The target is an EthD family reductase from Actinomycetes.

Target sequence: MIKVVAVIRRKPGLSREEFLRFWQEEHPALVLALPGLRGYRQNPAVEHRKQWPWDGSAELWFDDVRAVKAAFDSPEAGPLRAHEEHFIEALEWFLASETELLPPTPTA

Starting antibody Fv, numbered sequentially along each chain: VH: QVQLQESGAELVRPGASVKLSCKASGYTSLTDEMNWVKQRPGQGLEWIGNIDIYTLKINYNQKFKDKATLTVDKSSNTAYIQLSSPTSEDSAVYYCTREHDEDEYWGQGTTLTVSA VL: DIQLTQSPALMSASPGEKVTMTCSASSSNDYLYWYQQKPRSSPKPWIYLISKFESGVPARFSGSGSGTSYSLTISSMEAEDAATYYCQQVVNFIRTFGGGTKLELK

Backbone model:
């Protein structure tokens, strides 16, 4: 498996609430439409008194690098990128392999 | 709780570089940030810049980017501001402030006087 | 470029009066803060993220904002509230103070 790890910063002029509405309420349907997607997580930065370097991160799982390319070259990626233009100022990403050394333990 | 100890009042000649210090007590959090603020007598507050204590990333107010240099000595938990080529316009109280564990702390201020 | 204008620059209020001062920004966001400064003292953090209280701030204070207009309100003026109040906004990690509103006891 290959993971796309992305970090995002919201556009100036958006409140945290507006940003999260775009990203957490509207954006998932567009990401879930990508072909070959095996997993998807959003990691919003916790609310903080100062600006974090990034407002959140996203993780997208695919079978391999070829599957990543096929997904983002697909017609479904068009609406996805168009939607990002509404709320994202900066996006950085890389492809990662994952080694799980200690699975997360559910909280009580 | 953080206590900030700023260096004492300074009297300098025009053009003589000066370096003010701000020592923080206690533990450093991953998110700690030191800011510097200028206040001329009888005037308002001006933000000079800040430095992230952990990453050392610096942001400057454009007005001060050629005047001020911010540094940190992690081993002594001390932040510094160096003012280049001081003039009478640089005579002010300089505050250090620190963001630490969701709280904001202010030093007592250091008075800088640039003589004629 | 960040612009932050406080009004009025100077105001007076009698004990018990409602006080409202404003901070107008060129950019809208959540990163707006208020500070209280008394003569010969360091500024004190007062309100953060538009409307949240720092420790020890009396309940008579409130912060609000919509769009690019932000307000600090004192529901009933007390003598100890006489001070200069500064707003500050952060845009793309750059912090800007307003010019201040000096509040005097009438």
């Amino acid at each position: 498996m290959i993971k796309v790890v992305a970090v995002i910063r919201r556009k100036p002029g958006l409140s945290r609430e507006e940003f999260l509405r775009f990203w957490q309420e509207e954006h998932p349907a567009l990401v879930l439409a990508l072909p070959g997607l095996r997993g998807y997580r959003q990691n919003p930065a916790v609310e903080h008194r100062k600006q974090w370097p990034w407002d959140g991160s996203a993780e997208l799982w695919f079978d391999d690098v070829r599957a990543v390319k096929a997904a983002f070259d697909s017609p479904e990626a068009g609406p996805l990128r168009a939607h990002e233009e509404h709320f994202i100022e900066a996006l950085e990403w890389f492809l990662a392999s994952e080694t799980e050394l200690l699975p997360p333990t559910p909280t009580a | 709780q953080v206590q900030l100890q700023e260096s004492g009042a300074e009297l300098v000649r025009p053009g003589a570089s000066v370096k003010l210090s701000c020592k923080a007590s206690g533990y450093t959090s991953l998110t700690d940030e030191m800011n510097w603020v200028k206040q001329r007598p009888g005037q308002g507050l001006e933000w000079i810049g800040n430095i992230d204590i952990y990453t050392l990333k610096i942001n400057y107010n454009q007005k001060f980017k050629d005047k001020a240099t911010l540094t940190v000595d992690k081993s002594s938990n001390t932040a510094y501001i160096q003012l280049s080529s001081p003039t009478s316009e640089d005579s002010a109280v300089y505050y250090c402030t620190r963001e630490h564990d969701e709280d904001e702390y202010w030093g007592q201020g250091t008075t800088l006087t640039v003589s004629a | 470029d960040i612009q932050l204008t406080q009004s009025p620059a100077l105001m007076s209020a009698s004990p018990g009066e409602k006080v409202t001062m404003t901070c107008s920004a060129s950019s809208s966001n959540d990163y707006l803060y208020w500070y209280q400064q008394k003569p010969r003292s360091s500024p004190k953090p007062w309100i953060y993220l538009i409307s949240k209280f720092e420790s020890g701030v009396p309940a008579r204070f409130s912060g609000s904002g919509s769009g690019t207009s932000y307000s600090l309100t004192i529901s009933s003026m007390e003598a100890e509230d006489a001070a200069t109040y500064y707003c500050q906004q952060v845009v793309n990690f750059i912090r800007t103070f307003g010019g201040g509103t000096k509040l005097e006891l009438k």

All structures and binding effects described here are computed, and none has been measured.

## Candidate 1

Heavy-chain E99I + light-chain S28Y is predicted to boost binding and becomes the baseline. In CDR-H3, isoleucine still rests against target R49 but gives up glutamate's salt bridge to it and the contact with target K50. In CDR-L1, tyrosine keeps the backbone hydrogen bond to target G13 and lays its ring along G13, L14 and S15. Heavy-chain D52 also gains a salt bridge to target K50. The added packing may outweigh the lost charge, though neither replacement is isolated here.

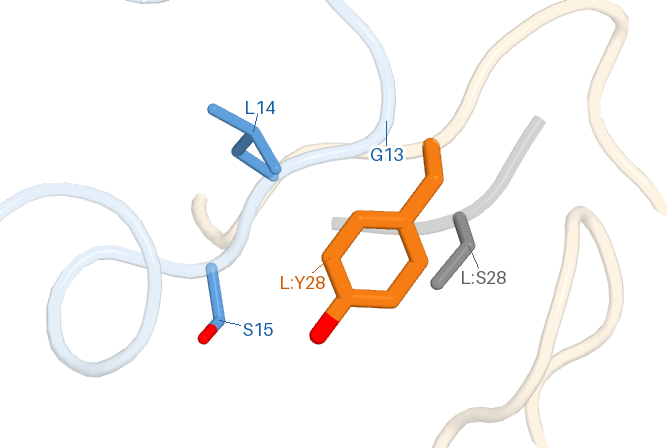
Light-chain S28Y beside target G13, L14 and S15, with the old side chain gray, the new one orange and target residues blue. Only one of the repeated predictions is pictured each time, with dashes for its possible hydrogen bonds; the description keeps to bonds found in a majority of the models.

## Candidate 2

Heavy-chain I99F + E102P is predicted to be tolerated, with no gain over the baseline. Within CDR-H3, phenylalanine meets target R49 as isoleucine does, and proline retains the backbone hydrogen bond to that arginine. Heavy-chain D101 adds packing against target H48 while heavy-chain E104 loses its salt bridge to target R49, changes that may cancel.

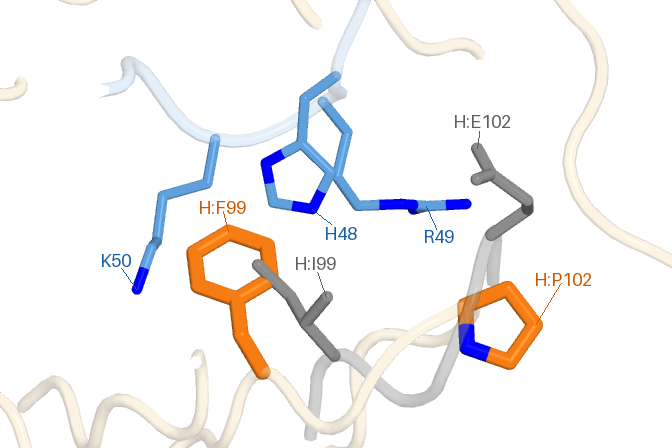
Heavy-chain I99F + E102P with target H48, R49 and K50.

## Candidate 3

With light-chain L49Y + V90P, predicted affinity is lower. The CDR-L2 tyrosine preserves leucine's packing against target E47 and R49 and adds hydrogen bonds to the backbone of H48 and R49. Position 90 in CDR-L3 only grazes target Q51 either way. However, heavy-chain T31 and light-chain Y28 lose their backbone hydrogen bonds to target K50 and G13, so the local gain may come at the expense of the wider fit.

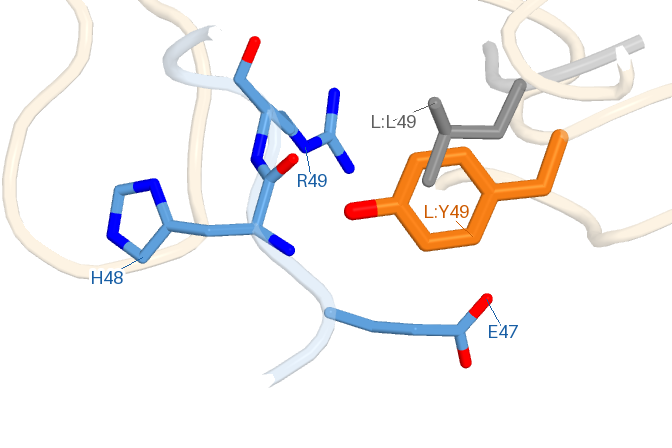
Light-chain L49Y with target E47, H48 and R49.

## Candidate 4

Heavy-chain T31K + D103T is expected to hurt badly. The original CDR-H1 threonine sits against target H48 and W52 and makes a backbone hydrogen bond to K50, while the CDR-H3 aspartate lies at the fringe of target R49. The new complex cannot be modelled reliably, so its contacts are unknown. Adding a positive charge and removing a negative one beside this basic loop is a plausible cause.

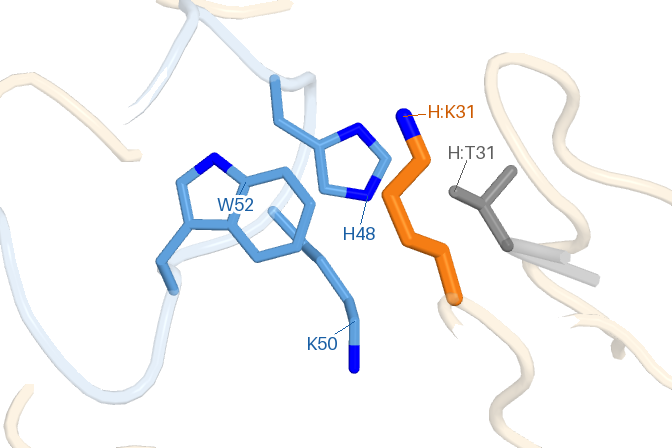
Heavy-chain T31K with target H48, K50 and W52.

## Candidate 5

Light-chain Y31Q is predicted to diminish binding. This CDR-L1 position still contacts target Q51, and glutamine adds hydrogen bonds to the backbone of target H48 and R49. Yet the backbone bonds from heavy-chain T31 and light-chain Y28 disappear, as does the packing of light-chain L49 against target R49. The rigid ring may position the target better than a flexible amide can.

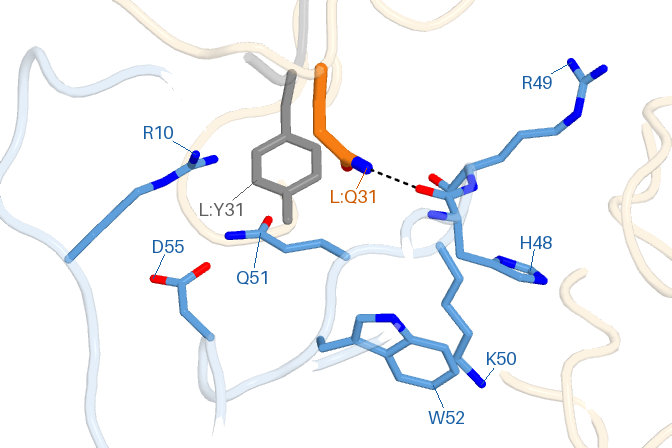
Light-chain Y31Q with nearby target residues, including R10, H48, R49 and Q51.

## Candidate 6

Light-chain Y28S + F93L leaves predicted affinity about the same, and the baseline stands. Serine keeps its hold on target G13 but no longer covers L14 and S15. In CDR-L3, leucine retains the backbone hydrogen bond and packing at target Q51 without phenylalanine's reach to W52 and P53. The replacements could each be neutral or could offset one another.

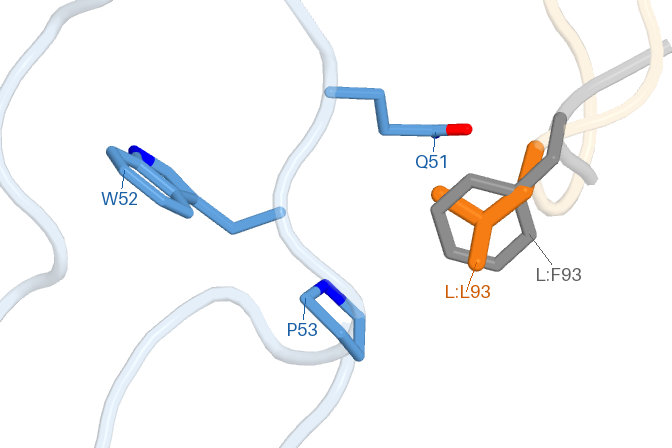
Light-chain F93L with target Q51, W52 and P53.

## Candidate 7

Heavy-chain E33P is predicted to be damaging. The CDR-H1 glutamate lies against target K50, whereas proline makes no lasting contact. Heavy-chain D32 picks up a salt bridge to that lysine, but heavy-chain T31 and D52 lose their bonds to it, and heavy-chain E104 loses its bridge to target R49. Proline probably disturbs the local backbone as well as removing a useful charge.

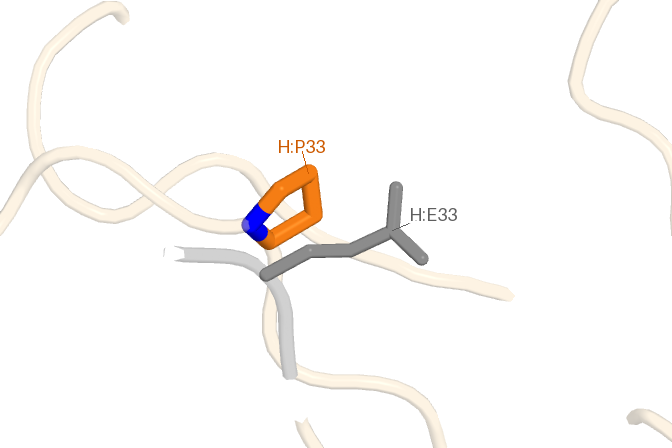
Heavy-chain E33P, with the old binder laid onto the new pose and no target residue close enough to draw.

## Candidate 8

For light-chain L49P, predicted affinity is much lower. Leucine's packing against target E47 and R49 shrinks to a glancing contact with E47, and heavy-chain T31 loses its hydrogen bond to target K50. New contacts to target R49 from heavy-chain E104 and light-chain R95 evidently do not compensate. Proline has less reach and may also distort CDR-L2.

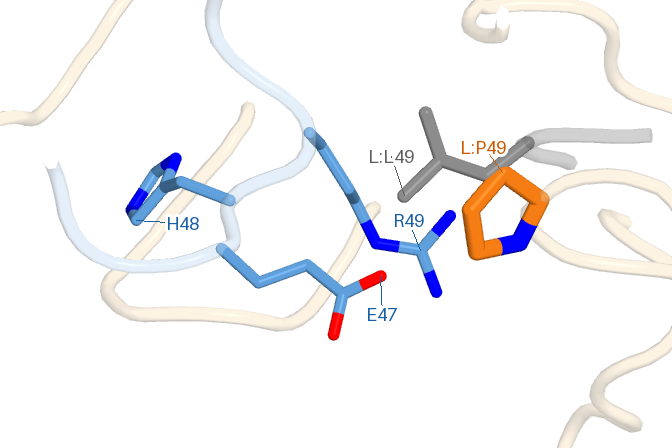
Light-chain L49P with target E47, H48 and R49.

## Candidate 9

Light-chain N92D is expected neither to help nor to hurt, and is not kept. Both residues only skim target Q51 from CDR-L3, and the new charge finds no partner. The backbone bond between light-chain Y28 and target G13 drops out without an evident penalty.

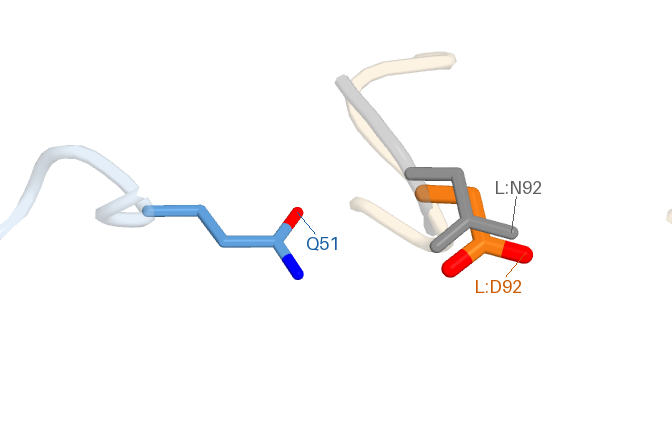
Light-chain N92D with target Q51.

## Candidate 10

Light-chain V91F is predicted to be tolerated but does not displace the baseline. Like valine, the larger ring makes only marginal contact with target Q51, suggesting that extra bulk at this CDR-L3 position finds little to pack against.

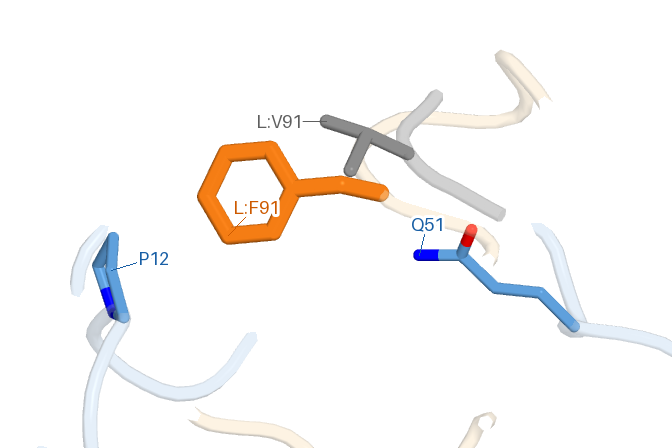
Light-chain V91F with target P12 and Q51.

## Candidate 11

Light-chain F93L is predicted to be advantageous and joins the baseline. Leucine keeps the backbone hydrogen bond to target Q51 and the packing against Q51 and P53, giving up only W52. The contacts do not explain the gain, though a smaller side chain may fit more easily. Candidate 6 differs from this one only in having serine at light-chain 28 and shows no predicted gain, which suggests that the tyrosine there contributes.

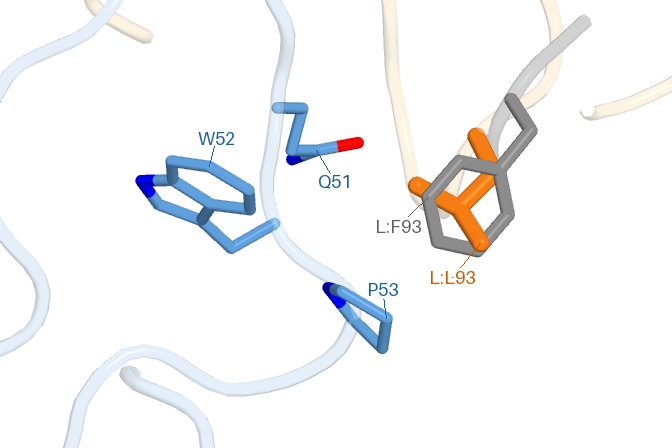
Light-chain F93L with target Q51, W52 and P53.

## Candidate 12

Predicted affinity hardly moves with light-chain V91I, so valine stays. Isoleucine remains at the edge of target Q51. Together with the phenylalanine result, this suggests that hydrophobic size matters little here.

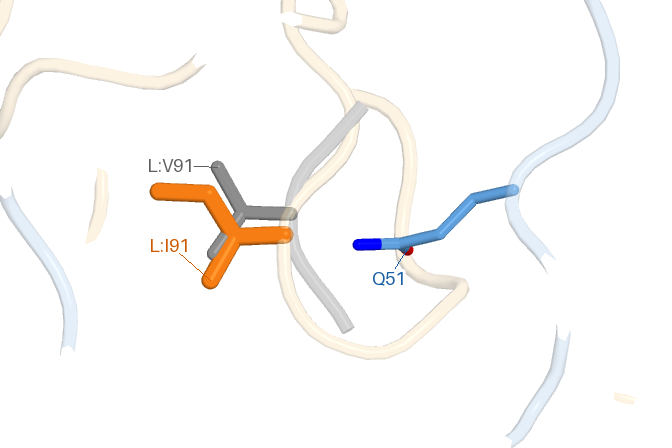
Light-chain V91I with target Q51.

## Candidate 13

Light-chain N92S + L93M is expected to hurt. Both CDR-L3 positions keep their backbone hydrogen bonds to target Q51, but methionine lacks leucine's contact with target P53. A branched side chain may sit better against that proline than a flexible, linear one, although the serine could share responsibility.

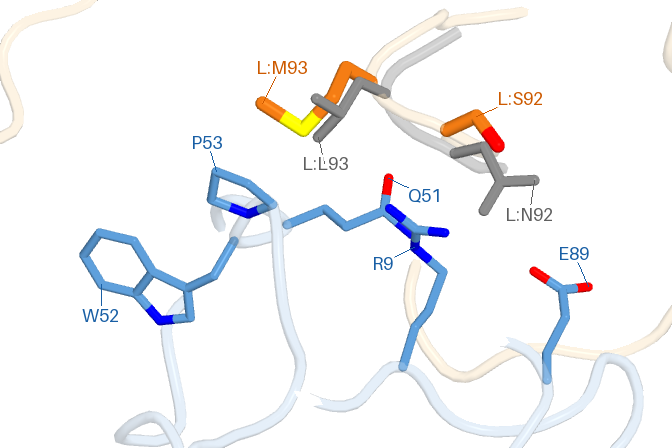
Light-chain N92S + L93M with target R9, Q51, W52, P53 and E89.

## Candidate 14

Heavy-chain I99W + light-chain L49D is predicted to diminish binding sharply. Tryptophan extends the CDR-H3 contact from target R49 to K50, but aspartate loses leucine's packing and only brushes R49. Heavy-chain D103 takes over from E104 in pairing with target R49, and light-chain K52 loses its salt bridge to target E47. Repulsion between the new aspartate and target E47 is plausible, as is crowding by tryptophan.

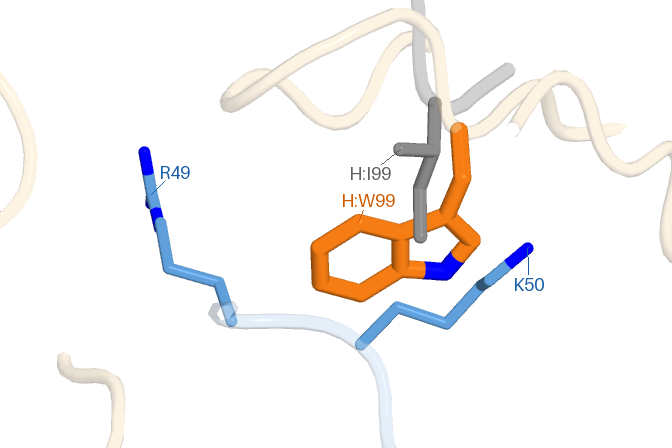
Heavy-chain I99W with target R49 and K50.

## Candidate 15

Light-chain E54D is expected to help and is carried into the baseline. The shorter CDR-L2 acid preserves the salt bridge to target R49. Heavy-chain E102 and E104 gain packing against target H48 and R49 respectively, while light-chain L49 loses its contact with the arginine. Aspartate may hold that arginine in a position better suited to CDR-H3.

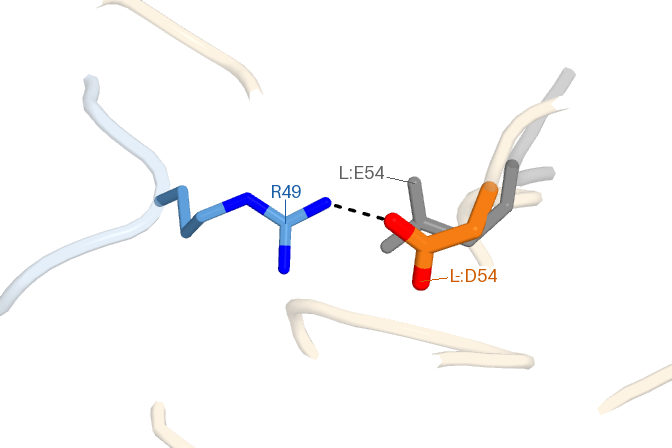
Light-chain E54D with target R49.

## Candidate 16

Light-chain L93F, which restores the original residue, is predicted to be damaging. Phenylalanine regains target W52, but light-chain Y31 loses contact with target K50, and light-chain V90 and N92 lose their packing and backbone bond, respectively, at target Q51. This agrees with candidate 11 and suggests that the ring gains its extra reach by displacing its neighbors.

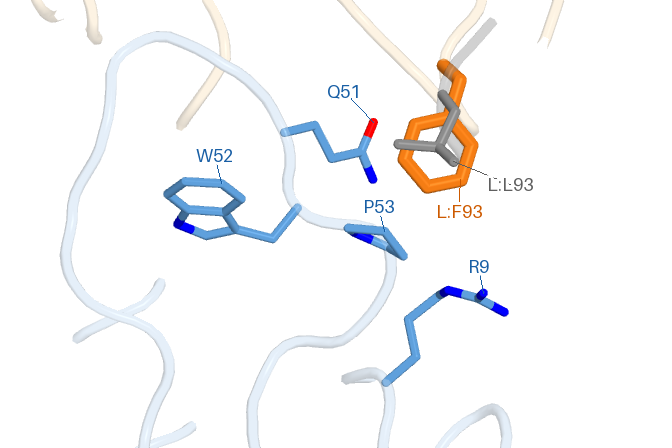
Light-chain L93F with target R9, Q51, W52 and P53.

## Candidate 17

With heavy-chain I99D, predicted affinity is lower. Isoleucine leans on target R49, whereas aspartate makes no stable contact despite its complementary charge. Heavy-chain E33 gains a salt bridge to target K50, but the packing of heavy-chain E102 and E104 is lost, along with that of light-chain L49 against target E47. Nonpolar contact with the arginine seems more useful here than another acid.

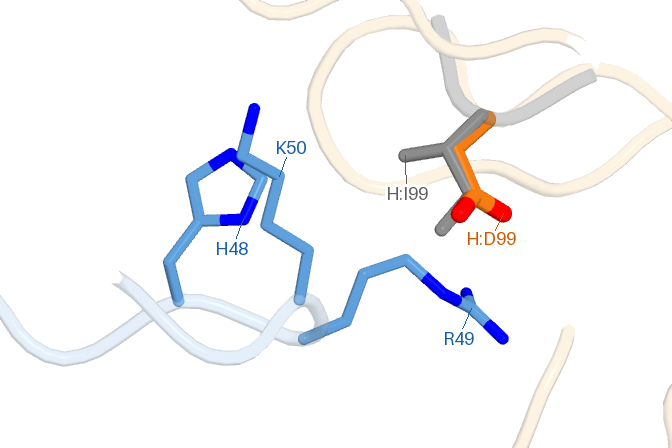
Heavy-chain I99D with target H48, R49 and K50.

## The resulting design

Candidate 15 is the best overall, carrying heavy-chain E99I and light-chain S28Y + E54D + F93L. Its predicted affinity is much higher than that of the starting antibody, and its interface is modelled with moderate confidence.

Final sequence: VH: QVQLQESGAELVRPGASVKLSCKASGYTSLTDEMNWVKQRPGQGLEWIGNIDIYTLKINYNQKFKDKATLTVDKSSNTAYIQLSSPTSEDSAVYYCTRIHDEDEYWGQGTTLTVSA VL: DIQLTQSPALMSASPGEKVTMTCSASSYNDYLYWYQQKPRSSPKPWIYLISKFDSGVPARFSGSGSGTSYSLTISSMEAEDAATYYCQQVVNLIRTFGGGTKLELK

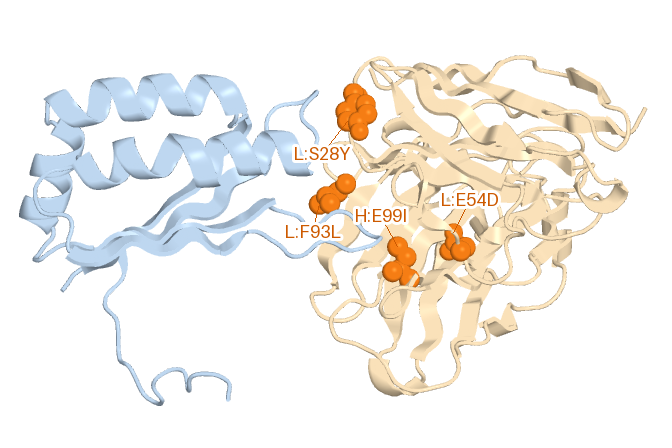
The final complex, with the target pale blue, the binder pale orange and side chains that differ from the start as orange spheres.

## What the predictions favor

The interface centers on the target loop from E47 to P53. At target R49, the predictions favor acids at light-chain 54, where aspartate beats glutamate, and heavy-chain 104. These are supported by packing from light-chain Y33 and Y48 and a hydrophobic residue such as isoleucine at heavy-chain 99. Target K50 pairs with heavy-chain D52 and takes a backbone hydrogen bond from heavy-chain T31, while target E47 meets light-chain L49 and K52. Around target Q51 and P53, the preferred residues are tyrosine at light-chain 31 and leucine at light-chain 93.

A second patch lies in CDR-L1, where light-chain Y28 covers target G13 to S15 and light-chain D30 engages target R10 and the R16 backbone. Light-chain 91 accepts larger hydrophobic residues and light-chain 92 accepts aspartate, without predicted benefit.

The predictions argue against proline at heavy-chain 33 or light-chain 49, aspartate at heavy-chain 99, glutamine at light-chain 31 and phenylalanine at light-chain 93. Less certainly, because the evidence comes from paired replacements, they discourage tyrosine or aspartate at light-chain 49 and making the heavy chain more positive near the basic loop. An added hydrogen bond or a larger side chain is not expected to help when it costs neighboring residues their contacts.